# Fitting an antibody to the helical surface of FliT

The helices of the Pantoea flagellar protein FliT pose a problem of mixed chemistry. Leucine, isoleucine and methionine side chains lie among charged and polar ones, so a binder must cover nonpolar surface without leaving the neighboring charges buried and unpaired.

Target sequence: MKFNELLGWYEQLLSQSNTMIVQAKNGQWEALIESEMIYLQSVEVISSEQANNGYRSSSRKEIRSLLNKVLANEDELKNLLSSRMDEIRSQPYVAMQ

Starting antibody Fv: VH: QVQLQESGPGLVKPSETLSVTCTVSGGYYSYLRYLWGWIRQPPGKGLEWIGSISRAGSTNYNPSLKSRVTISVDTSKNQFSLKLSSVTAADTAVYYCAREERIVDLDDEIRIMYIIDHWGQGTLVTVSS VL: DIQMTQSPSTLSASVGDSVTITCRASQSISSYLAWYQQKPGKAPKLLIYKASTLQSGVPSRFSGSGSGTEFTLTISSLQPDDFATYYCQQGLSPPLTFGQGTKLEIK

Modelled complex:
């Protein structure tokens, strides 16, 4: 895979994580599930390309910058989901949703 | 704290279908990084991963069992189920349902690590010959 | 499939000892190894993931190390509660696979 194609996958990863943040803030849980599926598929594609090509793509400046933004989104999503978990615990009928 | 509880018949006749259901309570369930898995342990032996299912219904099966395994999810009942067809005495085991987590590792390479962070208490299913 | 081999199969030790259990993968799994403890008649319990990260609530006398193909679980200052069977599990790719187990017995 060429660098520009790989960069595009990392850009898509960030775009999906941003979408998930918005969806979590707006309580769009069905849409969040679909976005997480696409996000995890993108992770699998990037992971496979790294393994097949022997590339240390995280060492490149543009990719590391995108990854740092994704990491920040992961932390924020964790906080948003933690708040949702507290809300769900007060509603005993909501599980596996 | 998530809780997982297996239920189903403890005795199955050879050539029939083994069926176990797991009921999930006490945790956040729309997090797609969780997978819902089945692991078995024959008496006095080690652990064998059977397969997993996502909340969205995407499955992954152990190739050694794939032709006989069906895992399904019913999100309205907070349940997921295992069916294993054409059983023999070799399928006698304790069957565990489990919550797996896909941990996204972003340190050096983007990777997914799969762990099992919660187990049900297990249910013994005996296949009588 | 990635095969996991544990050694020893059985380990005898006394309360207060330190013990080490090893796990070998058939190919590199980076640091994507988990350790589980199982007591008789009970489900396994996650102890360590990503080779060395302790799960919440696990005593600090449990520690893990390794990367690539070789990993160790160390239990320092054994307590009576630590006598159990231990399993490693590779978490790099499905199918998830376990070592055959190490039974830690009281001497």
């Amino acid at each position: 895979m060429k660098f520009n194609e790989l960069l595009g996958w990392y850009e898509q990863l960030l775009s999906q994580s941003n979408t998930m943040i918005v969806q979590a803030k707006n309580g769009q849980w069905e849409a969040l599930i679909e976005s997480e599926m696409i996000y995890l598929q993108s992770v699998e594609v990037i992971s496979s390309e790294q393994a097949n090509n022997g590339y240390r793509s995280s060492s490149r400046k543009e990719i590391r910058s995108l990854l740092n933004k994704v990491l920040a989104n992961e932390d924020e999503l964790k906080n948003l989901l933690s708040s949702r978990m507290d809300e769900i615990r007060s509603q005993p009928y909501v599980a596996m949703q | 704290q998530v809780q997982l509880q297996e239920s189903g018949p403890g005795l199955v006749k050879p050539s029939e279908t083994l069926s176990v259901t797991c009921t999930v309570s006490g945790g956040y369930y729309s997090y797609l990084r969780y997978l819902w898995g089945w692991i078995r342990q024959p008496p006095g032996k080690g652990l064998e991963w059977i397969g997993s299912i996502s909340r969205a219904g995407s499955t992954n099966y152990n190739p050694s069992l794939k032709s006989r395994v069906t895992i399904s999810v019913d999100t309205s009942k907070n349940q997921f189920s295992l069916k294993l067809s054409s059983v023999t005495a070799a399928d006698t085991a304790v069957y565990y349902c489990a919550r797996e987590e896909r941990i996204v590792d972003l340190d050096d390479e983007i990777r997914i690590m799969y762990i099992i962070d919660h187990w049900g208490q297990g249910t013994l299913v005996t296949v009588s010959s | 499939d990635i095969q996991m081999t544990q050694s020893p199969s059985t380990l005898s030790a006394s309360v207060g000892d330190s013990v080490t259990i090893t796990c070998r993968a058939s190919q590199s799994i980076s640091s994507y190894l988990a350790w589980y403890q199982q007591k008789p008649g009970k489900a396994p319990k996650l102890l360590i993931y990503k080779a060395s990260t302790l799960q919440s609530g696990v005593p600090s006398r449990f520690s893990g190390s390794g990367s690539g193909t070789e990993f160790t679980l160390t239990i320092s200052s054994l307590q009576p509660d630590d006598f159990a069977t231990y399993y490693c599990q590779q978490g790099l790719s499905p199918p998830l696979t376990f070592g055959q187990g190490t039974k830690l017995e009281i001497k």

All structures and outcomes here come from computation, and none is measured by experiment.

HC and LC denote the antibody's heavy and light chains, numbered sequentially rather than by an antibody scheme. Residues without a prefix belong to the target. Each step alters the parent, the best design so far.

The starting interface uses the HC, with no evident LC contact. CDR-H1 lies against I33, E36, M37 and L81, while CDR-H3 reaches Y10, V43, I46, L67 and L71.

## Step 1: HC R33->Y

Carrying HC R33->Y, the binder is predicted to be impaired relative to the parent. This CDR-H1 arginine rests against L40 and forms a salt bridge with E74. Tyrosine offers a broad ring but no positive charge, and the variant finds no reliable placement on the target. Losing the charge pair is a plausible cause, and the arginine stays.

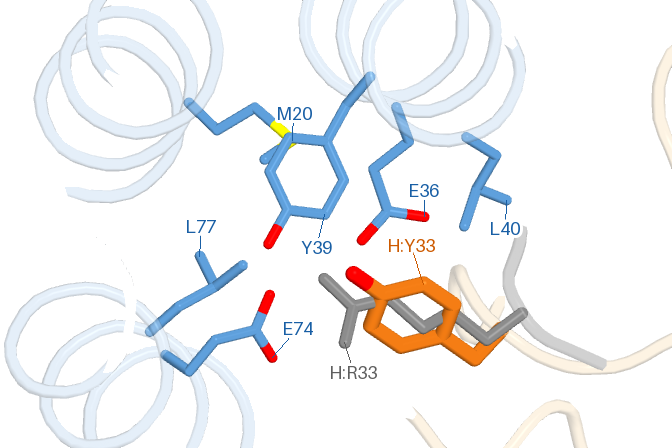
HC R33->Y laid onto the parent's pose near E36, L40 and E74, with the old side chain gray, the new one orange and target residues blue. Throughout, dashed lines are the polar contacts of just the one model drawn; the description keeps to bonds found in a majority of the models.

## Step 2: HC L32->M

Once HC L32->M is made, binding is expected to increase relative to the parent. Both side chains sit in CDR-H1 against I33, E36 and M37, so no new partner accounts for the gain. Methionine is longer, unbranched and more flexible, and may simply follow this surface more closely. The variant becomes the parent.

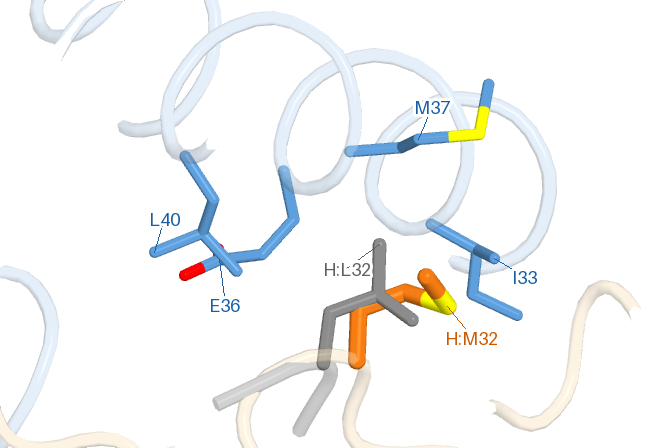
HC L32->M beside I33, E36, M37 and L40.

## Step 3: HC G27->S/Y29->H/R102->I/R111->Y

For HC G27->S/Y29->H/R102->I/R111->Y, the predicted verdict is a roughly equivalent binder. In CDR-H1, HC H29 gains contact with K78, while HC S27 has no lasting partner. In CDR-H3, HC I102 packs against V43 where the arginine only grazed L40, and HC Y111 loses the marginal contacts with V43 and S47.

The pose also shifts. HC M32 trades I33 and M37 for Y39, E74 and L77, and HC R33 loses a salt bridge that it makes with E36 in the parent. Gains and losses appear to cancel, and the parent is kept.

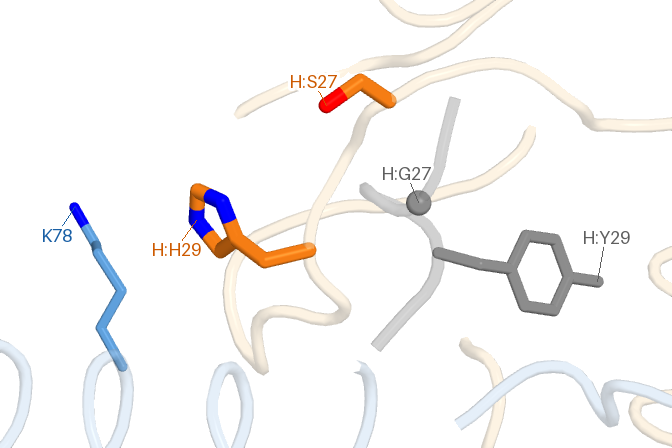
HC Y29->H/G27->S with K78, the parent laid onto the new pose.

## Step 4: HC R111->T

When HC R111->T is introduced, predicted binding declines sharply, and the complex has no dependable pose. This CDR-H3 arginine only brushes V43 and S47, so its contacts do not explain the loss. Tyrosine was tolerated here alongside other changes in step 3, which suggests that charge alone is not the issue. A short, β-branched residue may disturb the loop's shape. The change is dropped.

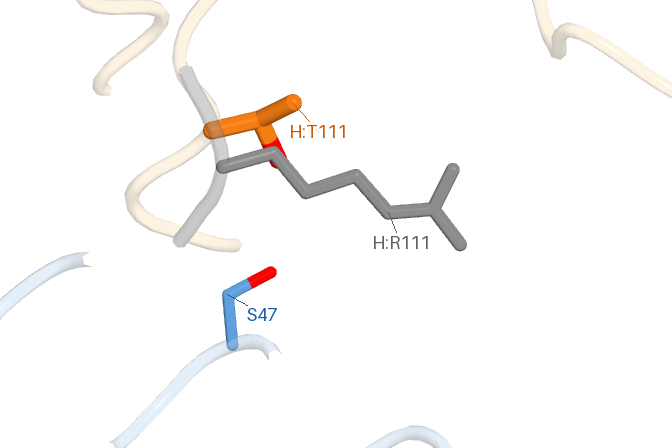
HC R111->T near S47, the variant laid onto the parent's pose.

## Step 5: HC G27->L/Y31->F/L106->F/E109->T

The HC G27->L/Y31->F/L106->F/E109->T variant is predicted to outperform the parent by a wide margin. In CDR-H1, HC Y31 contacts L81 and M85; HC F31 keeps these and adds W29, L32, I33 and E36. Without a hydroxyl to satisfy, the ring may settle more easily into this mostly nonpolar patch. HC L27, like the glycine before it, has no persistent contact.

In CDR-H3, HC F106 retains L67 and L71 and exchanges V70 for S58. HC T109 packs against Q50 and hydrogen-bonds to it, where glutamate made only glancing contacts. Elsewhere, HC V104 gains Y39 and E74, the HC M32 backbone bonds to E36, and HC R33 leaves L40. This step cannot divide the credit among the changes, and all four carry forward.

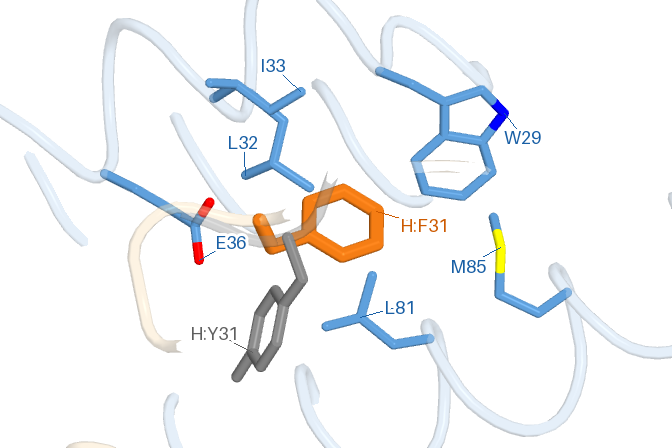
HC Y31->F among W29, L32, I33, E36, L81 and M85.

## Step 6: HC A56->L

According to the model, HC A56->L likely has little effect on binding. This CDR-H2 position only skims M37 with either side chain, so the extra nonpolar bulk finds little to cover. A salt bridge appears between HC E101 and K78 without a net benefit. Alanine is retained.

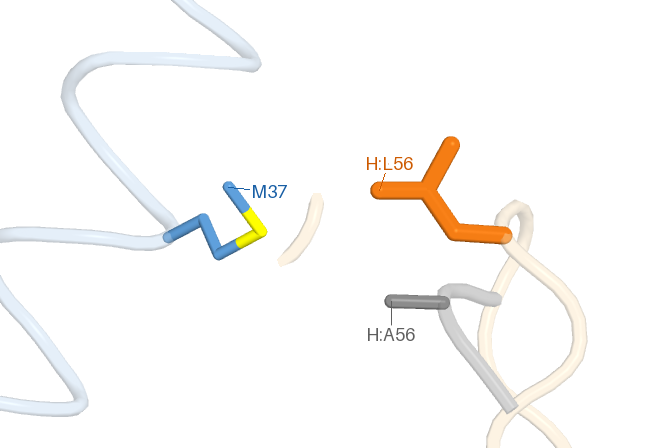
HC A56->L beside M37.

## Step 7: HC G26->T/D105->Y/D107->T/Y114->G

Carrying HC G26->T/D105->Y/D107->T/Y114->G, the binder is predicted to be severely impaired. None of these positions has much direct contact. HC T26 in CDR-H1 finds no partner. In CDR-H3, HC Y105 grazes L71 as the aspartate did, HC T107 just reaches S58, and HC G114 loses a faint contact with E44.

The clearest loss is at HC F31, which parts from W29, L32 and I33, although HC R33 gains packing against E36. Altered loop shapes may unseat the ring, but no single change can be blamed. The parent stands.

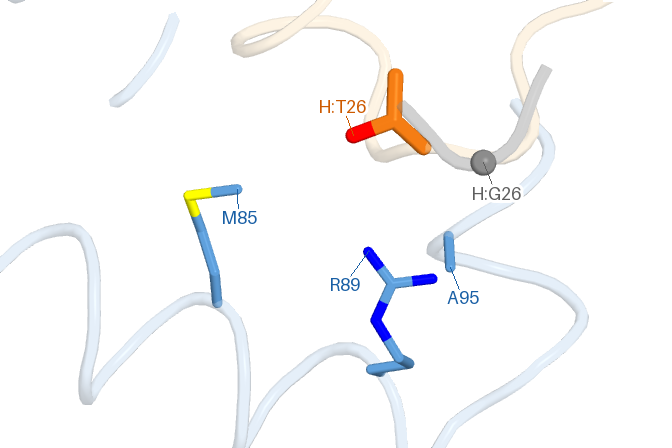
HC G26->T with M85, R89 and A95.

## Step 8: HC V104->A

Once HC V104->A is made, binding is expected to fall far below that of the parent. The CDR-H3 valine packs against Y39, V43 and E74. Alanine, two methyl groups smaller, merely brushes L67, and the antibody adopts a different pose. The valine probably fills a space that helps locate the loop, and it stays.

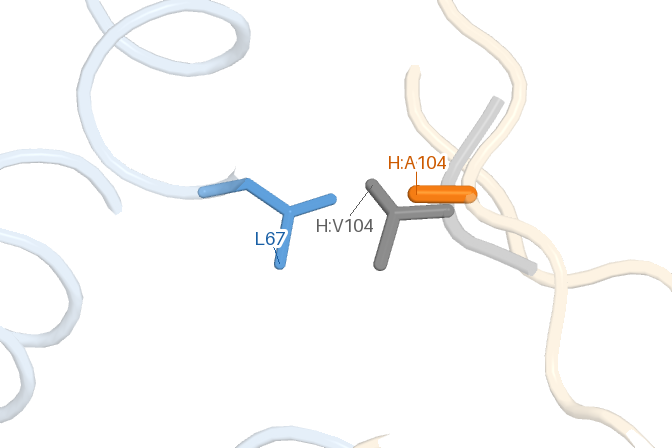
HC V104->A near L67, the parent laid onto the new pose.

## Step 9: HC F106->L

For HC F106->L, the predicted verdict is a greatly impaired binder. Phenylalanine spans S58, L67 and L71. Leucine keeps only L67 of these and, in a different pose, makes a backbone hydrogen bond to R64. Because this reverses one change from step 5, it shows that the phenylalanine matters in the present design, perhaps because its broad ring covers more of the nonpolar surface. HC F106 is kept.

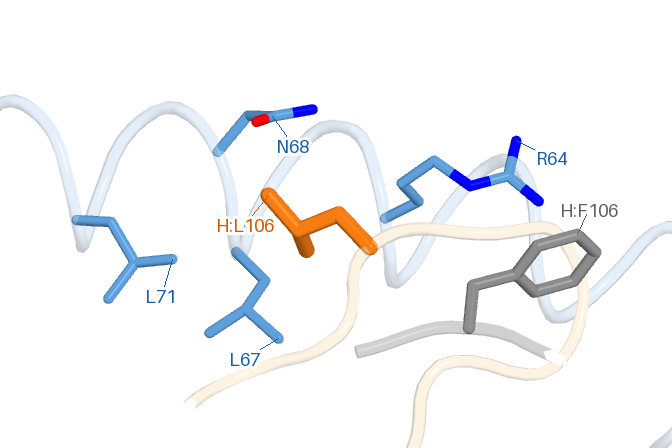
HC F106->L with R64, L67, N68 and L71, the parent laid onto the new pose.

## Step 10: HC Y29->F/R33->I/V104->T/T109->E

When HC Y29->F/R33->I/V104->T/T109->E is introduced, predicted binding declines steeply. No trustworthy pose emerges, so only the parent's contacts can be read. There, HC Y29 touches W29, HC R33 bridges E36 and E74 while lying against L81, HC V104 packs against Y39, V43 and E74, and HC T109 bonds to Q50.

Isoleucine cannot form the salt bridges, and threonine puts a hydroxyl where valine has a methyl. Either could be costly, as could the other two changes. None is adopted.

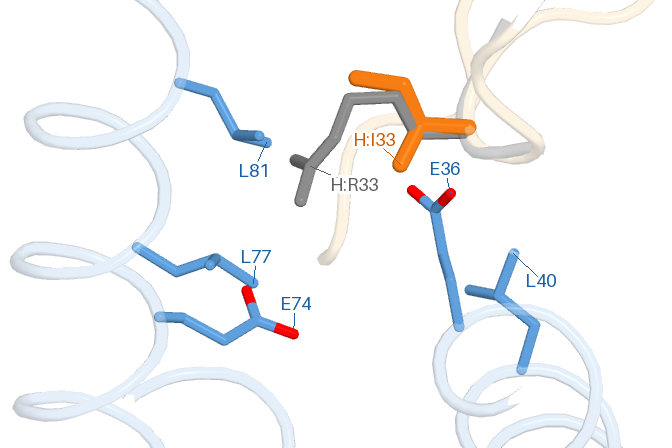
HC R33->I with E36, L40, E74, L77 and L81.

## Step 11: HC G26->D

The HC G26->D variant is predicted to outperform the parent. Glycine at this CDR-H1 position has no stable contact, whereas aspartate packs against M85 and forms a salt bridge with R89. The new charge pair apparently outweighs two side effects: HC R99 comes close to the like-charged R89, and HC F31 loses contact with E36. The variant becomes the parent.

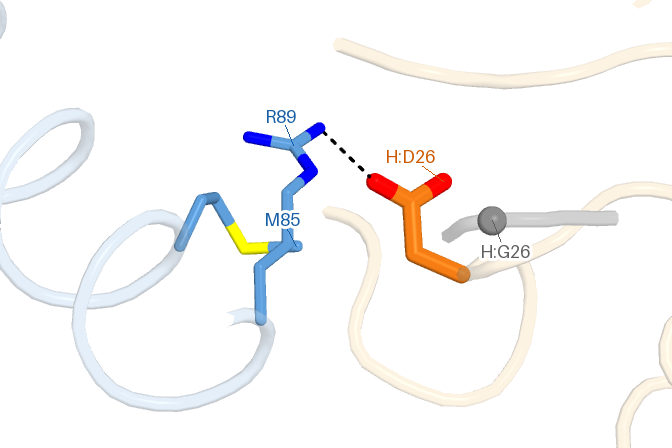
HC G26->D beside M85 and R89.

## Step 12: HC R33->E

According to the model, HC R33->E likely diminishes binding greatly. The arginine pairs with E36 and E74, packs against L81 and bonds to E36 through its backbone. Glutamate would put a negative charge between those acids, and repulsion may be why the variant has no convincing pose. Arginine is retained.

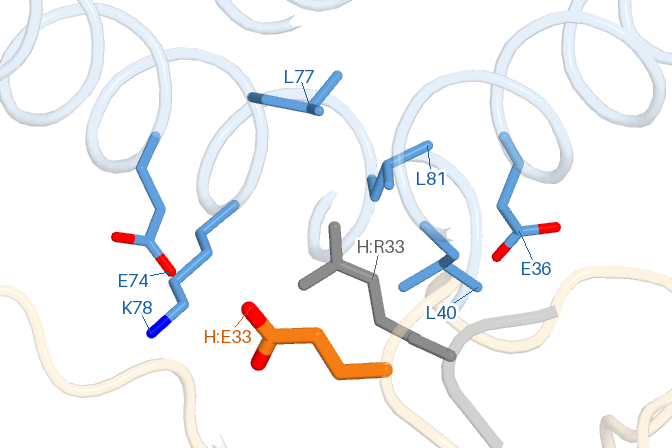
HC R33->E with E36, L40, E74, L77, K78 and L81.

## Step 13: HC T109->D

Carrying HC T109->D, the binder is predicted to be essentially unchanged. Aspartate preserves the packing and hydrogen bond with Q50 and adds a bond to the S57 backbone, while HC D108 gains a backbone-to-backbone bond with S58. Such additions may only repay the water that these polar groups give up. Either short polar residue seems to serve, and threonine stays.

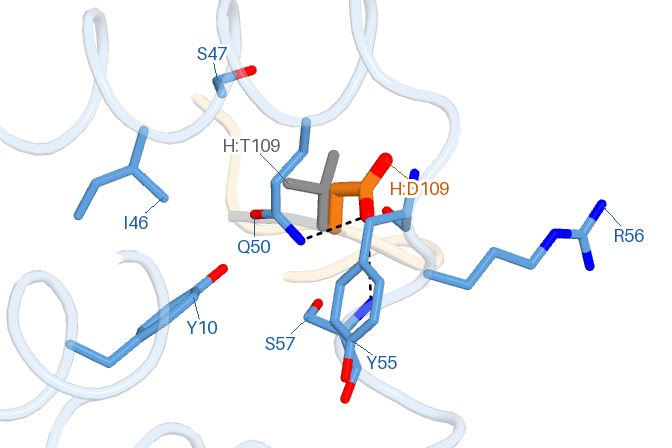
HC T109->D near S47, Q50, Y55, R56 and S57.

## Step 14: HC M32->L/R33->K/V104->I/I115->L

Once HC M32->L/R33->K/V104->I/I115->L is considered, binding is expected to decrease markedly. Each change is conservative, yet the pose shifts. HC L32 exchanges I33 for L40 and loses its backbone bond to E36. HC K33 keeps the positive charge but neither salt bridge, and sits near the like-charged K78. HC I104 only grazes the valine's partners, and HC L115, like the isoleucine, has no regular contact.

HC F31 again separates from W29, L32 and I33. Shape appears to matter as well as chemical class, though the individual effects are unresolved. The parent is kept.

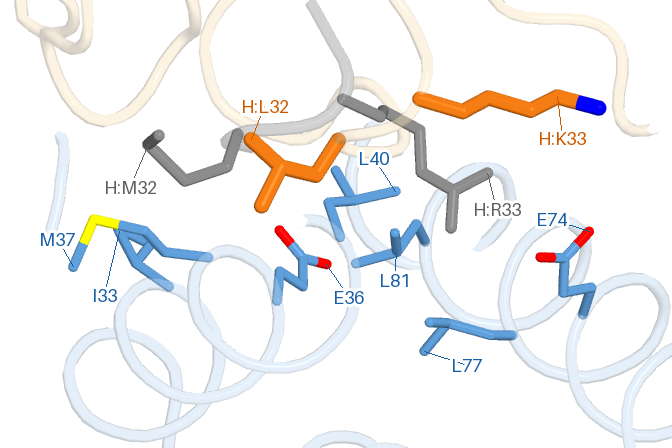
HC M32->L/R33->K near I33, E36, M37, L40 and E74.

## Step 15: HC F31->Y/M32->L/R33->Q/F106->L

For HC F31->Y/M32->L/R33->Q/F106->L, the predicted verdict is a much weaker binder. In a different pose, HC Y31 leaves the nonpolar patch for K78, HC L32 contacts E36 and Y39 but no longer I33 or M37, and neutral HC Q33 has no steady partner. HC L106 contacts L67 and L71 and bonds to R64 through its backbone. The result agrees with steps 2 and 9 without isolating any change, and the variant is set aside.

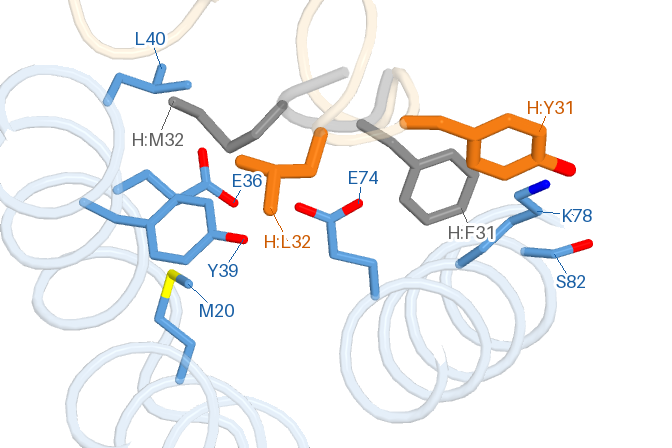
HC F31->Y/M32->L near E36, Y39, L40 and K78, the parent laid onto the new pose.

## The resulting design

The best design is that of step 11, which carries HC G26->D/G27->L/Y31->F/L32->M/L106->F/E109->T. Its interface is modelled with confidence, and it is predicted to bind far better than the starting antibody.

Final sequence: VH: QVQLQESGPGLVKPSETLSVTCTVSDLYYSFMRYLWGWIRQPPGKGLEWIGSISRAGSTNYNPSLKSRVTISVDTSKNQFSLKLSSVTAADTAVYYCAREERIVDFDDTIRIMYIIDHWGQGTLVTVSS VL: DIQMTQSPSTLSASVGDSVTITCRASQSISSYLAWYQQKPGKAPKLLIYKASTLQSGVPSRFSGSGSGTEFTLTISSLQPDDFATYYCQQGLSPPLTFGQGTKLEIK

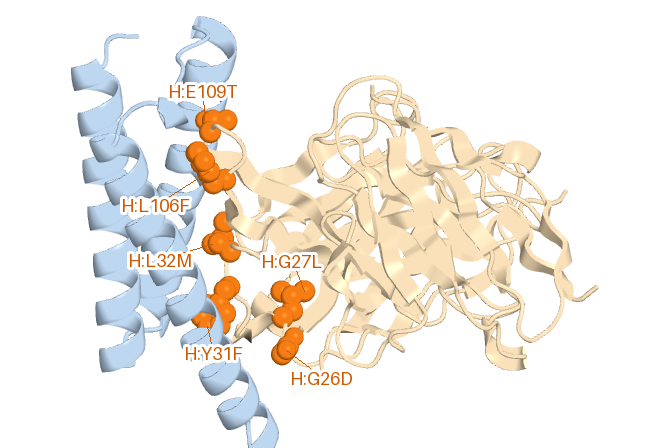
The final complex, with FliT pale blue, the antibody pale orange and side chains that differ from the start as orange spheres.

## What FliT asks of a binder

In CDR-H1, the predictions favor nonpolar packing flanked by complementary charges. HC M32 suits I33, E36 and M37 better than leucine does. HC F31 covers W29, L32, I33, L81 and M85, although its benefit is never tested alone. HC D26 supplies an acid for R89, and HC R33 a long basic side chain for E36 and E74. Every variant lacking that arginine fares worse.

In CDR-H3, they favor valine at HC 104 against Y39 and V43, an aromatic ring at HC 106 against L67, and a short polar residue at HC 109 beside Q50. HC I110 packs against Y10, V43, I46 and L67, and HC I112 against V43 and E44, but neither is varied.

The predictions argue against removing or reversing the charge at HC 33, shrinking HC 104 or HC 106, and pulling HC F31 from its patch. They also warn against treating a lightly contacting position as free to change, as threonine at HC 111 shows.